# Fitting a Minibinder to a Bacillales Sporulation Protein

Greasy side chains gain from being buried, while polar groups need new partners when they leave water. The site on this sporulation protein from Bacillales poses both problems, placing a helix rich in methionine and leucine beside loops and strands with polar and charged groups. Our 89-residue minibinder reaches across it with two helices.

Target sequence: MMLLKYALKMGIGLIKAKIIFEKNAFEPGDIIEGRLELTGGMVPLKVKRYDIDLVDYNISNLNESIINSHSVICSFVLNAIERKEVPFRLDIPEQIGSKNYMAAARILLENDQVLTAESLLQITVKE

Starting binder: MESPEEKKRKKARRNKYIKEIFKLLRKIRILKRVAREELDESVEKAKANPEKADKYIDEFLAVVFYYYVFVRDLYEKIEDYAELYDALN

Structure prediction before any mutation:
């Protein structure tokens, strides 16, 4: 089926990713605990690496915008429609301000495609 | 408090999300064109070989189903980027 061939070539119908936090509110110095929920797509694919970054998304330079990271080199296969959760942990610096932040995931697949998922984060600074 | 420099960086990230949305819309247009061509081919095959019409009808319906699924998935990503864009207002 030509439609399926074109979709896979464009990275469509692969793995879906979602970031889930264990709690809704954070403060400076907290530890963000959560999980990356991966849902298999049309075909089995191997995940080679995933990174979950704490990002100050007011900064446009990617390298400067990353505050902390949780990175895992791996070699698991996610089968079609299979759901897998992998835990992650991100430290929030004590000196962080009340700004817009997010958790940003990058998932490297065996075909060198990179999937992304982003989730907004509320960090409240007390006086 | 938001400095002029922070406003510029915020605008640049908002523009990135807009660019990602346009990339996804372009993928939808490509899928629509490919799906239309494959649907038309299935119809032509059914006309050329009426004895196998059920096979070509099944192929037709498979293309319709997968087109819907892929477009739905792309719109979900578009909605995610739109939410991130809106959060930077």
């Amino acid at each position: 089926m030509m439609l399926l061939k074109y979709a896979l070539k464009m990275g469509i119908g692969l793995i879906k990713a979602k970031i889930i936090f264990e709690k809704n509110a954070f403060e400076p110095g907290d530890i963000i605990e959560g999980r990356l929920e991966l849902t298999g797509g049309m075909v089995p694919l191997k995940v080679k690496r995933y990174d979950i970054d704490l990002v100050d998304y007011n900064i446009s330079n990617l390298n400067e915008s990353i505050i902390n990271s949780h990175s895992v080199i791996c070699s698991f296969v996610l089968n079609a429609i299979e759901r897998k959760e992998v835990p992650f942990r991100l430290d929030i610096p004590e000196q962080i301000g009340s700004k817009n932040y997010m958790a940003a995931a990058r998932i490297l697949l065996e075909n060198d495609q990179v999937l992304t998922a982003e989730s907004l984060l509320q960090i409240t600074v007390k006086e | 408090m938001e400095s002029p420099e922070e406003k510029k960086r915020k605008k640049a990230r908002r523009n990135k999300y807009i660019k990602e949305i346009f990339k996804l819309l372009r993928k939808i247009r490509i899928l629509k064109r490919v799906a239309r061509e494959e649907l038309d081919e299935s119809v032509e095959k059914a006309k050329a070989n009426p004895e196998k019409a059920d096979k070509y009808i099944d192929e037709f319906l498979a293309v319709v189903f997968y087109y819907y699924v892929f477009v739905r998935d792309l719109y979900e990503k578009i909605e995610d980027y739109a939410e991130l864009y809106d959060a930077l207002n």

Every structure and binding change here comes from computational prediction, with nothing measured in the lab. Each variant is built on and compared with the working design, the best one so far.

## K27P and R72Q

The binder's Lys27, in helix 1, lies against target Met10 and Ile12 and hydrogen-bonds to the Met10 backbone. Its Arg72, in helix 2, sits near the like-charged target Lys16. Should the binder carry K27P and R72Q, its predicted affinity falls sharply.

No reliable pose emerges. Proline disrupts helices and cannot donate that hydrogen bond, making it the likelier culprit, though neither mutation is tested alone.

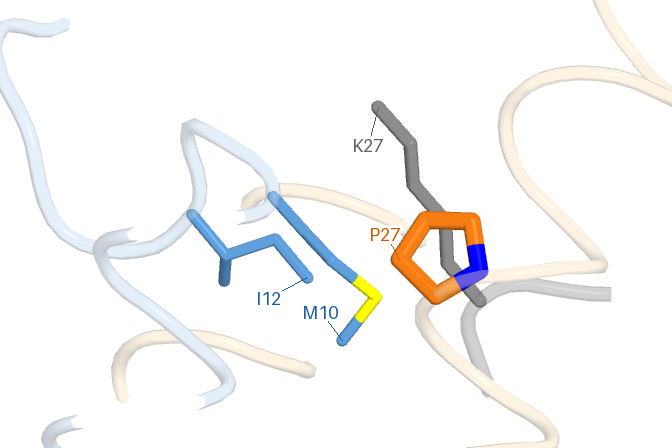
K27P overlaid on the earlier pose near Met10 and Ile12, with the old side chain gray, the new one orange and target residues blue. Throughout, dashed lines are the polar contacts of just the one model drawn; some don't hold up in repeat predictions, and the text doesn't count them.

## R9S and L74Y

Binder Arg9 grazes target Asn58 and Ser60, while binder Leu74 rests on target Ile12. As far as predicted binding goes, R9S with L74Y is highly detrimental.

The complex cannot be modelled with confidence. A bulky, polar-tipped tyrosine may fit poorly against Ile12, but the serine could share the blame.

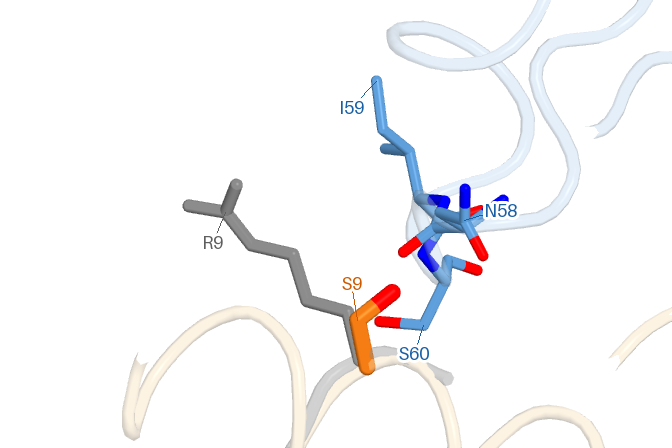
R9S overlaid on the earlier pose beside target Asn58, Ile59 and Ser60.

## V34E and Y66I

Binder Val34 nestles against target Met2, Leu3 and Tyr6, and binder Tyr66 against Met1 and Met42. The V34E and Y66I variant is expected to lose affinity.

Glu34 keeps only Tyr6, Ile66 trades Met42 for Leu3, and binder Leu31 and Phe70 both lose Leu3. A charge on this greasy patch is plausibly costly, though Ile66 may contribute.

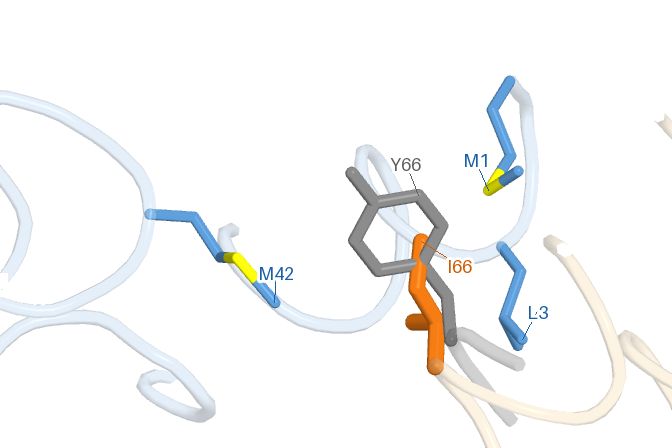
Y66I with target Met1, Leu3 and Met42.

## V34I

Here binder Val34, with the same three partners, changes alone. Following V34I, the binder is predicted to bind about as strongly as before.

Isoleucine keeps all three, while binder Lys27 stops packing on Met10. The extra carbon seems tolerated but finds nothing new, so valine stays.

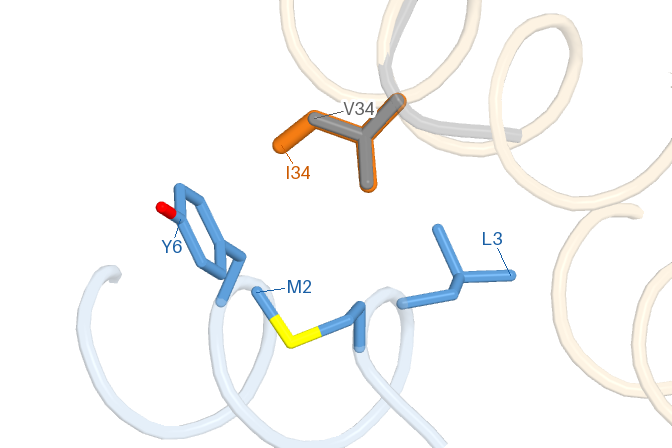
V34I with target Met2, Leu3 and Tyr6.

## R9M and L74F

Binder Arg9 again starts at the fringe of target Asn58 and Ser60, and Leu74 on Ile12. Introduced together, R9M and L74F are a predicted setback.

Met9 meets target Asn58, Ile59 and Leu62, Phe74 keeps Ile12, and binder Lys16 and Tyr17 reach Glu118. However, binder Arg13 loses its hydrogen bond to the Ile59 backbone. That loss or crowding at position 74 may outweigh the gains.

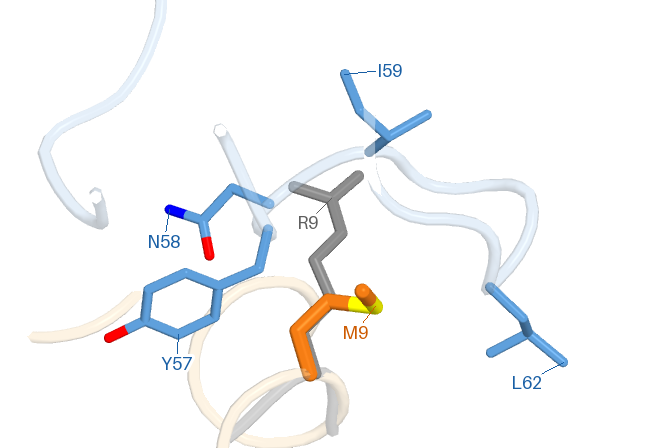
R9M with target Tyr57, Asn58, Ile59 and Leu62, the old binder overlaid on the new pose.

## E38D

Binder Glu38 touches target Met1 and Met2 and hydrogen-bonds to the backbone of Met2 and Leu3. After E38D, the modelled binder likely binds as before.

Aspartate preserves these contacts, suggesting that either carboxylate can cap the start of the target's helix. The working design retains Glu38.

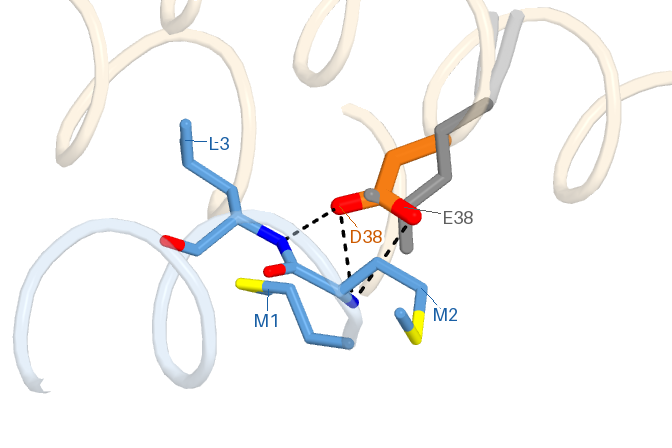
E38D with target Met1, Met2 and Leu3.

## Y66W

Binder Tyr66 lies against target Met1 and Met42. Should the binder carry Y66W, its predicted affinity holds steady.

Tryptophan keeps both methionines and adds Leu4, while binder Ala35 loses Leu3. The larger ring appears to fit without a net benefit and is not adopted.

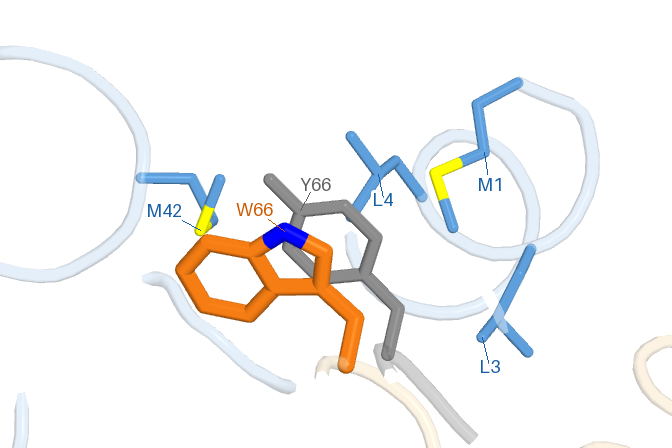
Y66W with target Met1, Leu3, Leu4 and Met42.

## V63I and Y67F

In helix 2, binder Val63 contacts target Met1, and Tyr67 only brushes Leu3. For predicted binding, V63I with Y67F is neutral.

Both replacements repeat the old contacts, as might be expected of conservative changes at the patch's edge. Neither is kept.

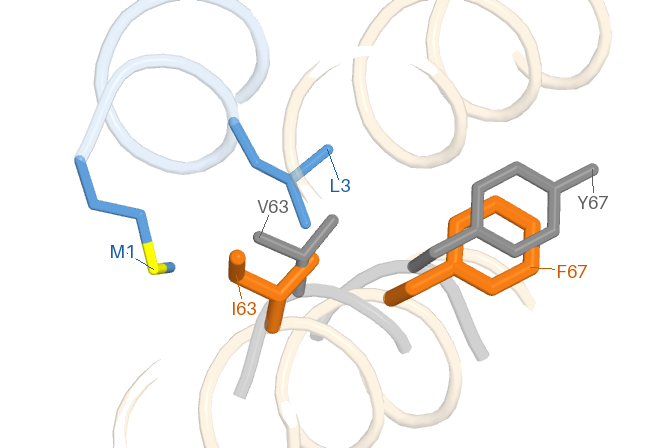
V63I and Y67F with target Met1 and Leu3.

## F70M

Binder Phe70 sits among target Leu3, Leu4, Ala7, Ile12, Gly13 and Met42. The F70M variant is predicted to keep the working design's affinity.

Methionine gives up Leu3 and Gly13, while binder Arg9 gains a hydrogen bond to the Asn58 backbone. A flexible hydrophobic chain apparently fills enough of this pocket, but Phe70 stays.

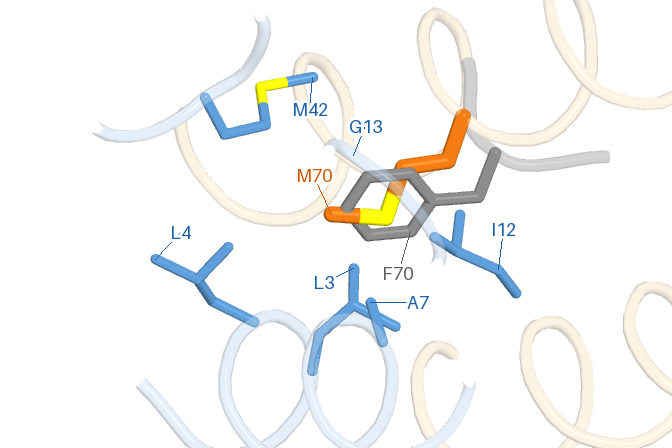
F70M among target Leu3, Leu4, Ala7, Ile12, Gly13 and Met42.

## K16Y and Y66L

The binder's own Lys16, in helix 1, has no lasting target contact, and its Tyr66 touches Met1 and Met42. Following K16Y and Y66L, the binder is predicted to bind more strongly.

Tyr16 finds no consistent partner either, and Leu66 touches the same methionines, so the contacts do not explain the gain. Both mutations enter the working design.

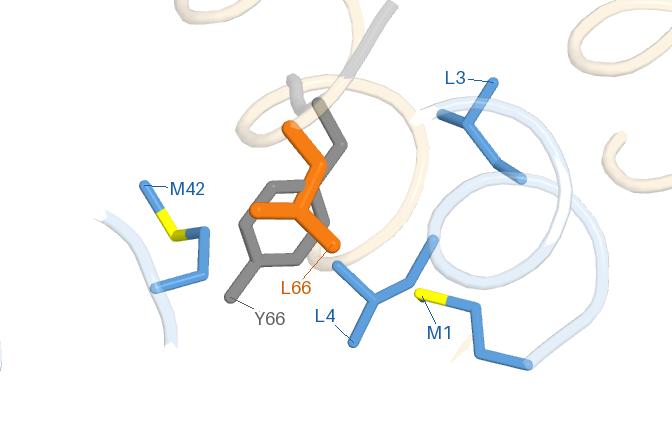
Y66L with target Met1, Leu3, Leu4 and Met42.

## R9N and R13W

In the working design's helix 1, Arg9 leans on target Asn58 and Arg13 on Tyr57. Introduced into this binder, R9N with R13W is a predicted improvement.

Asn9 hydrogen-bonds to Ser60 and the Asn58 backbone. Trp13 spreads over Val55, Tyr57, Leu62 and Ser65, with hydrogen bonds to the backbone of Tyr57 and Ile59. Binder Tyr17 and Lys77 also gain hydrogen bonds, to Tyr57 and Thr116 respectively. A short amide and a broad ring plausibly suit this partly polar, partly greasy surface. They share the credit, and both carry forward.

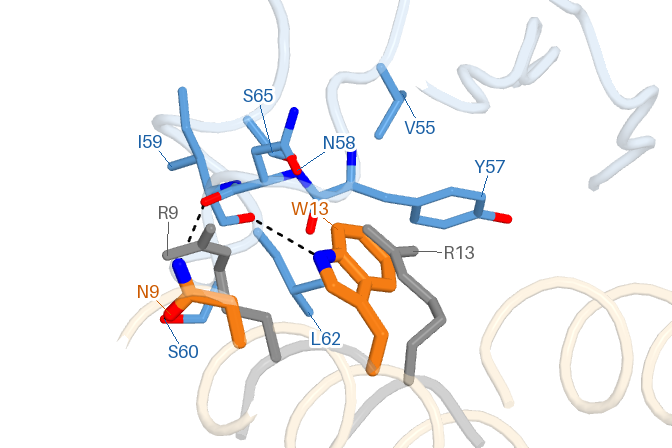
R13W and R9N with target Val55, Tyr57, Asn58, Ile59, Ser60, Leu62 and Ser65.

## L84F

Binder Leu84, late in helix 2, contacts Met102, Glu118 and Leu120 on the target's strands. After L84F, the modelled binder likely binds more loosely.

Phenylalanine exchanges Met102 for Ser119. Binder Asn9 loses its hydrogen bonds to Asn58 and Ser60 and meets Lys99 and Asn100 instead, suggesting that the ring nudges the whole binder. Leucine stays.

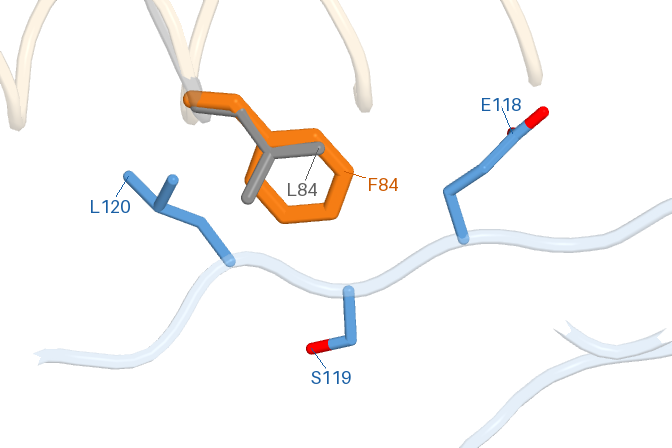
L84F with target Glu118, Ser119 and Leu120, the old binder overlaid on the new pose.

## D73E

Binder Asp73, in helix 2, forms a salt bridge with target Lys16. Should the binder carry D73E, its predicted affinity rises.

Glutamate still touches Lys16 but drops the salt bridge, instead reaching Ile12 and hydrogen-bonding to the Gly13 backbone. The extra methylene probably brings this loop within range. Glu73 joins the working design.

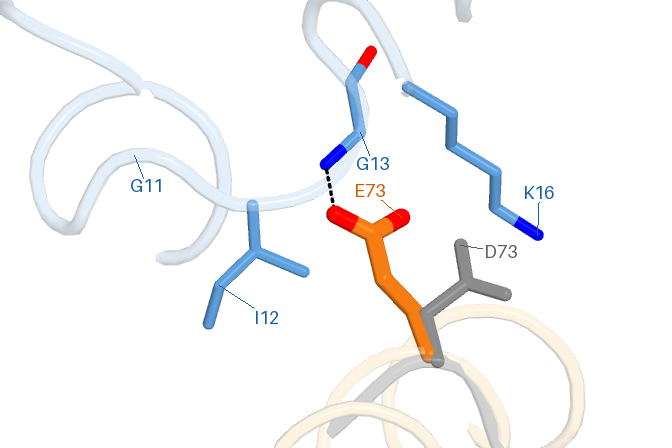
D73E with target Gly11, Ile12, Gly13 and Lys16.

## E76D

Binder Glu76 also pairs with target Lys16 through a salt bridge. As far as computed binding goes, E76D is neutral.

The shorter aspartate has no persistent target contact, which suggests that this bridge contributes little. Glu76 remains.

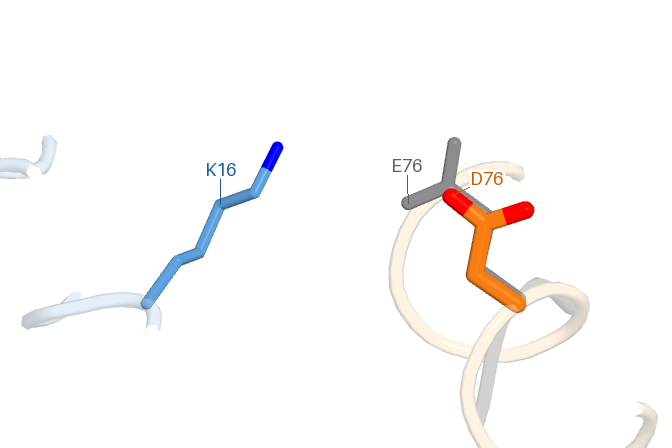
E76D with target Lys16.

## L66I and F70L

Binder Leu66 touches target Met1 and Met42, next to the pocket that Phe70 occupies. The L66I and F70L variant is expected to lose affinity.

Ile66 again swaps Met42 for Leu3, and Leu70 lets go of Leu4 and Gly13. Thinner packing may be responsible. Since Met70 sheds contacts without a predicted penalty, side-chain shape at either position could matter too. Both are discarded.

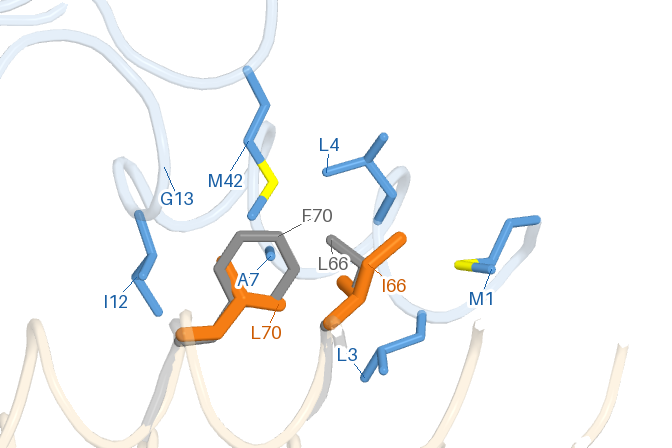
F70L and L66I with target Met1, Leu3, Leu4, Ala7, Ile12, Gly13 and Met42.

## L84F alongside Glu73

Binder Leu84 still rests on target Met102, Glu118 and Leu120, now in a design carrying Glu73. Following L84F, this binder is predicted to bind more weakly.

Once more the ring loses Met102, and binder Asn9 moves from Asn58 toward Lys99 and Asn100. The repeat supports the idea that extra bulk here shifts the pose.

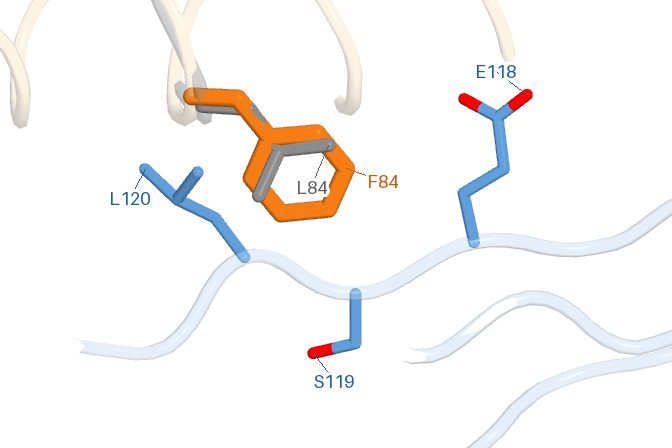
L84F with target Glu118, Ser119 and Leu120, the old binder superimposed on the new pose.

## What this target wants

The best design carries R9N, R13W, K16Y, Y66L and D73E. Its interface is modelled with confidence, and its predicted binding is far better than the starting binder's.

Final binder: MESPEEKKNKKAWRNYYIKEIFKLLRKIRILKRVAREELDESVEKAKANPEKADKYIDEFLAVVFLYYVFVRELYEKIEDYAELYDALN

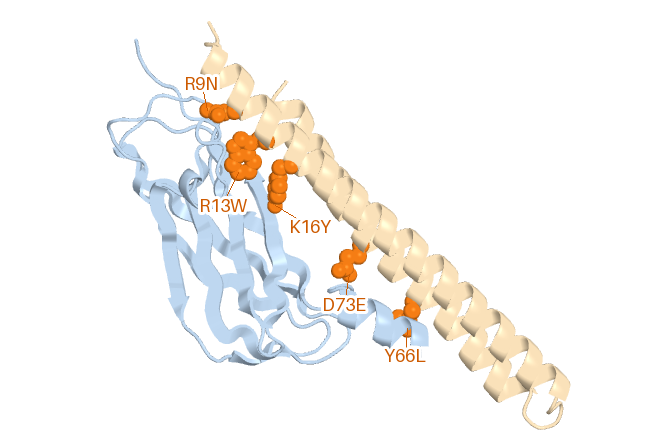
The final complex, with the target pale blue, the binder pale orange and the side chains that differ from the start as orange spheres.

The predictions favor a hydrophobic face against the target's first helix and nearby loops, built from binder Ile30, Leu31, Val34, Leu66, Phe70 and Leu74. Position 34 also accepts isoleucine, and position 70 methionine. Leu84 suits the strands, while Trp13 and Tyr17 cover target Tyr57, with Tyr16 touching Leu62 in the final model.

Around that packing, they favor polar side chains that reach the target's backbone: Asn9 to Asn58, Lys27 to Met10, either acid at 38 to Met2 and Leu3, and Glu73 to Gly13. The salt bridge from binder Glu76 looks dispensable.

The clearest change to avoid is phenylalanine at 84. Proline at 27, glutamate at 34, isoleucine at 66, leucine at 70 and aromatic rings at 74 also deserve caution, although each lowers predicted binding in company with another mutation and is never tested alone.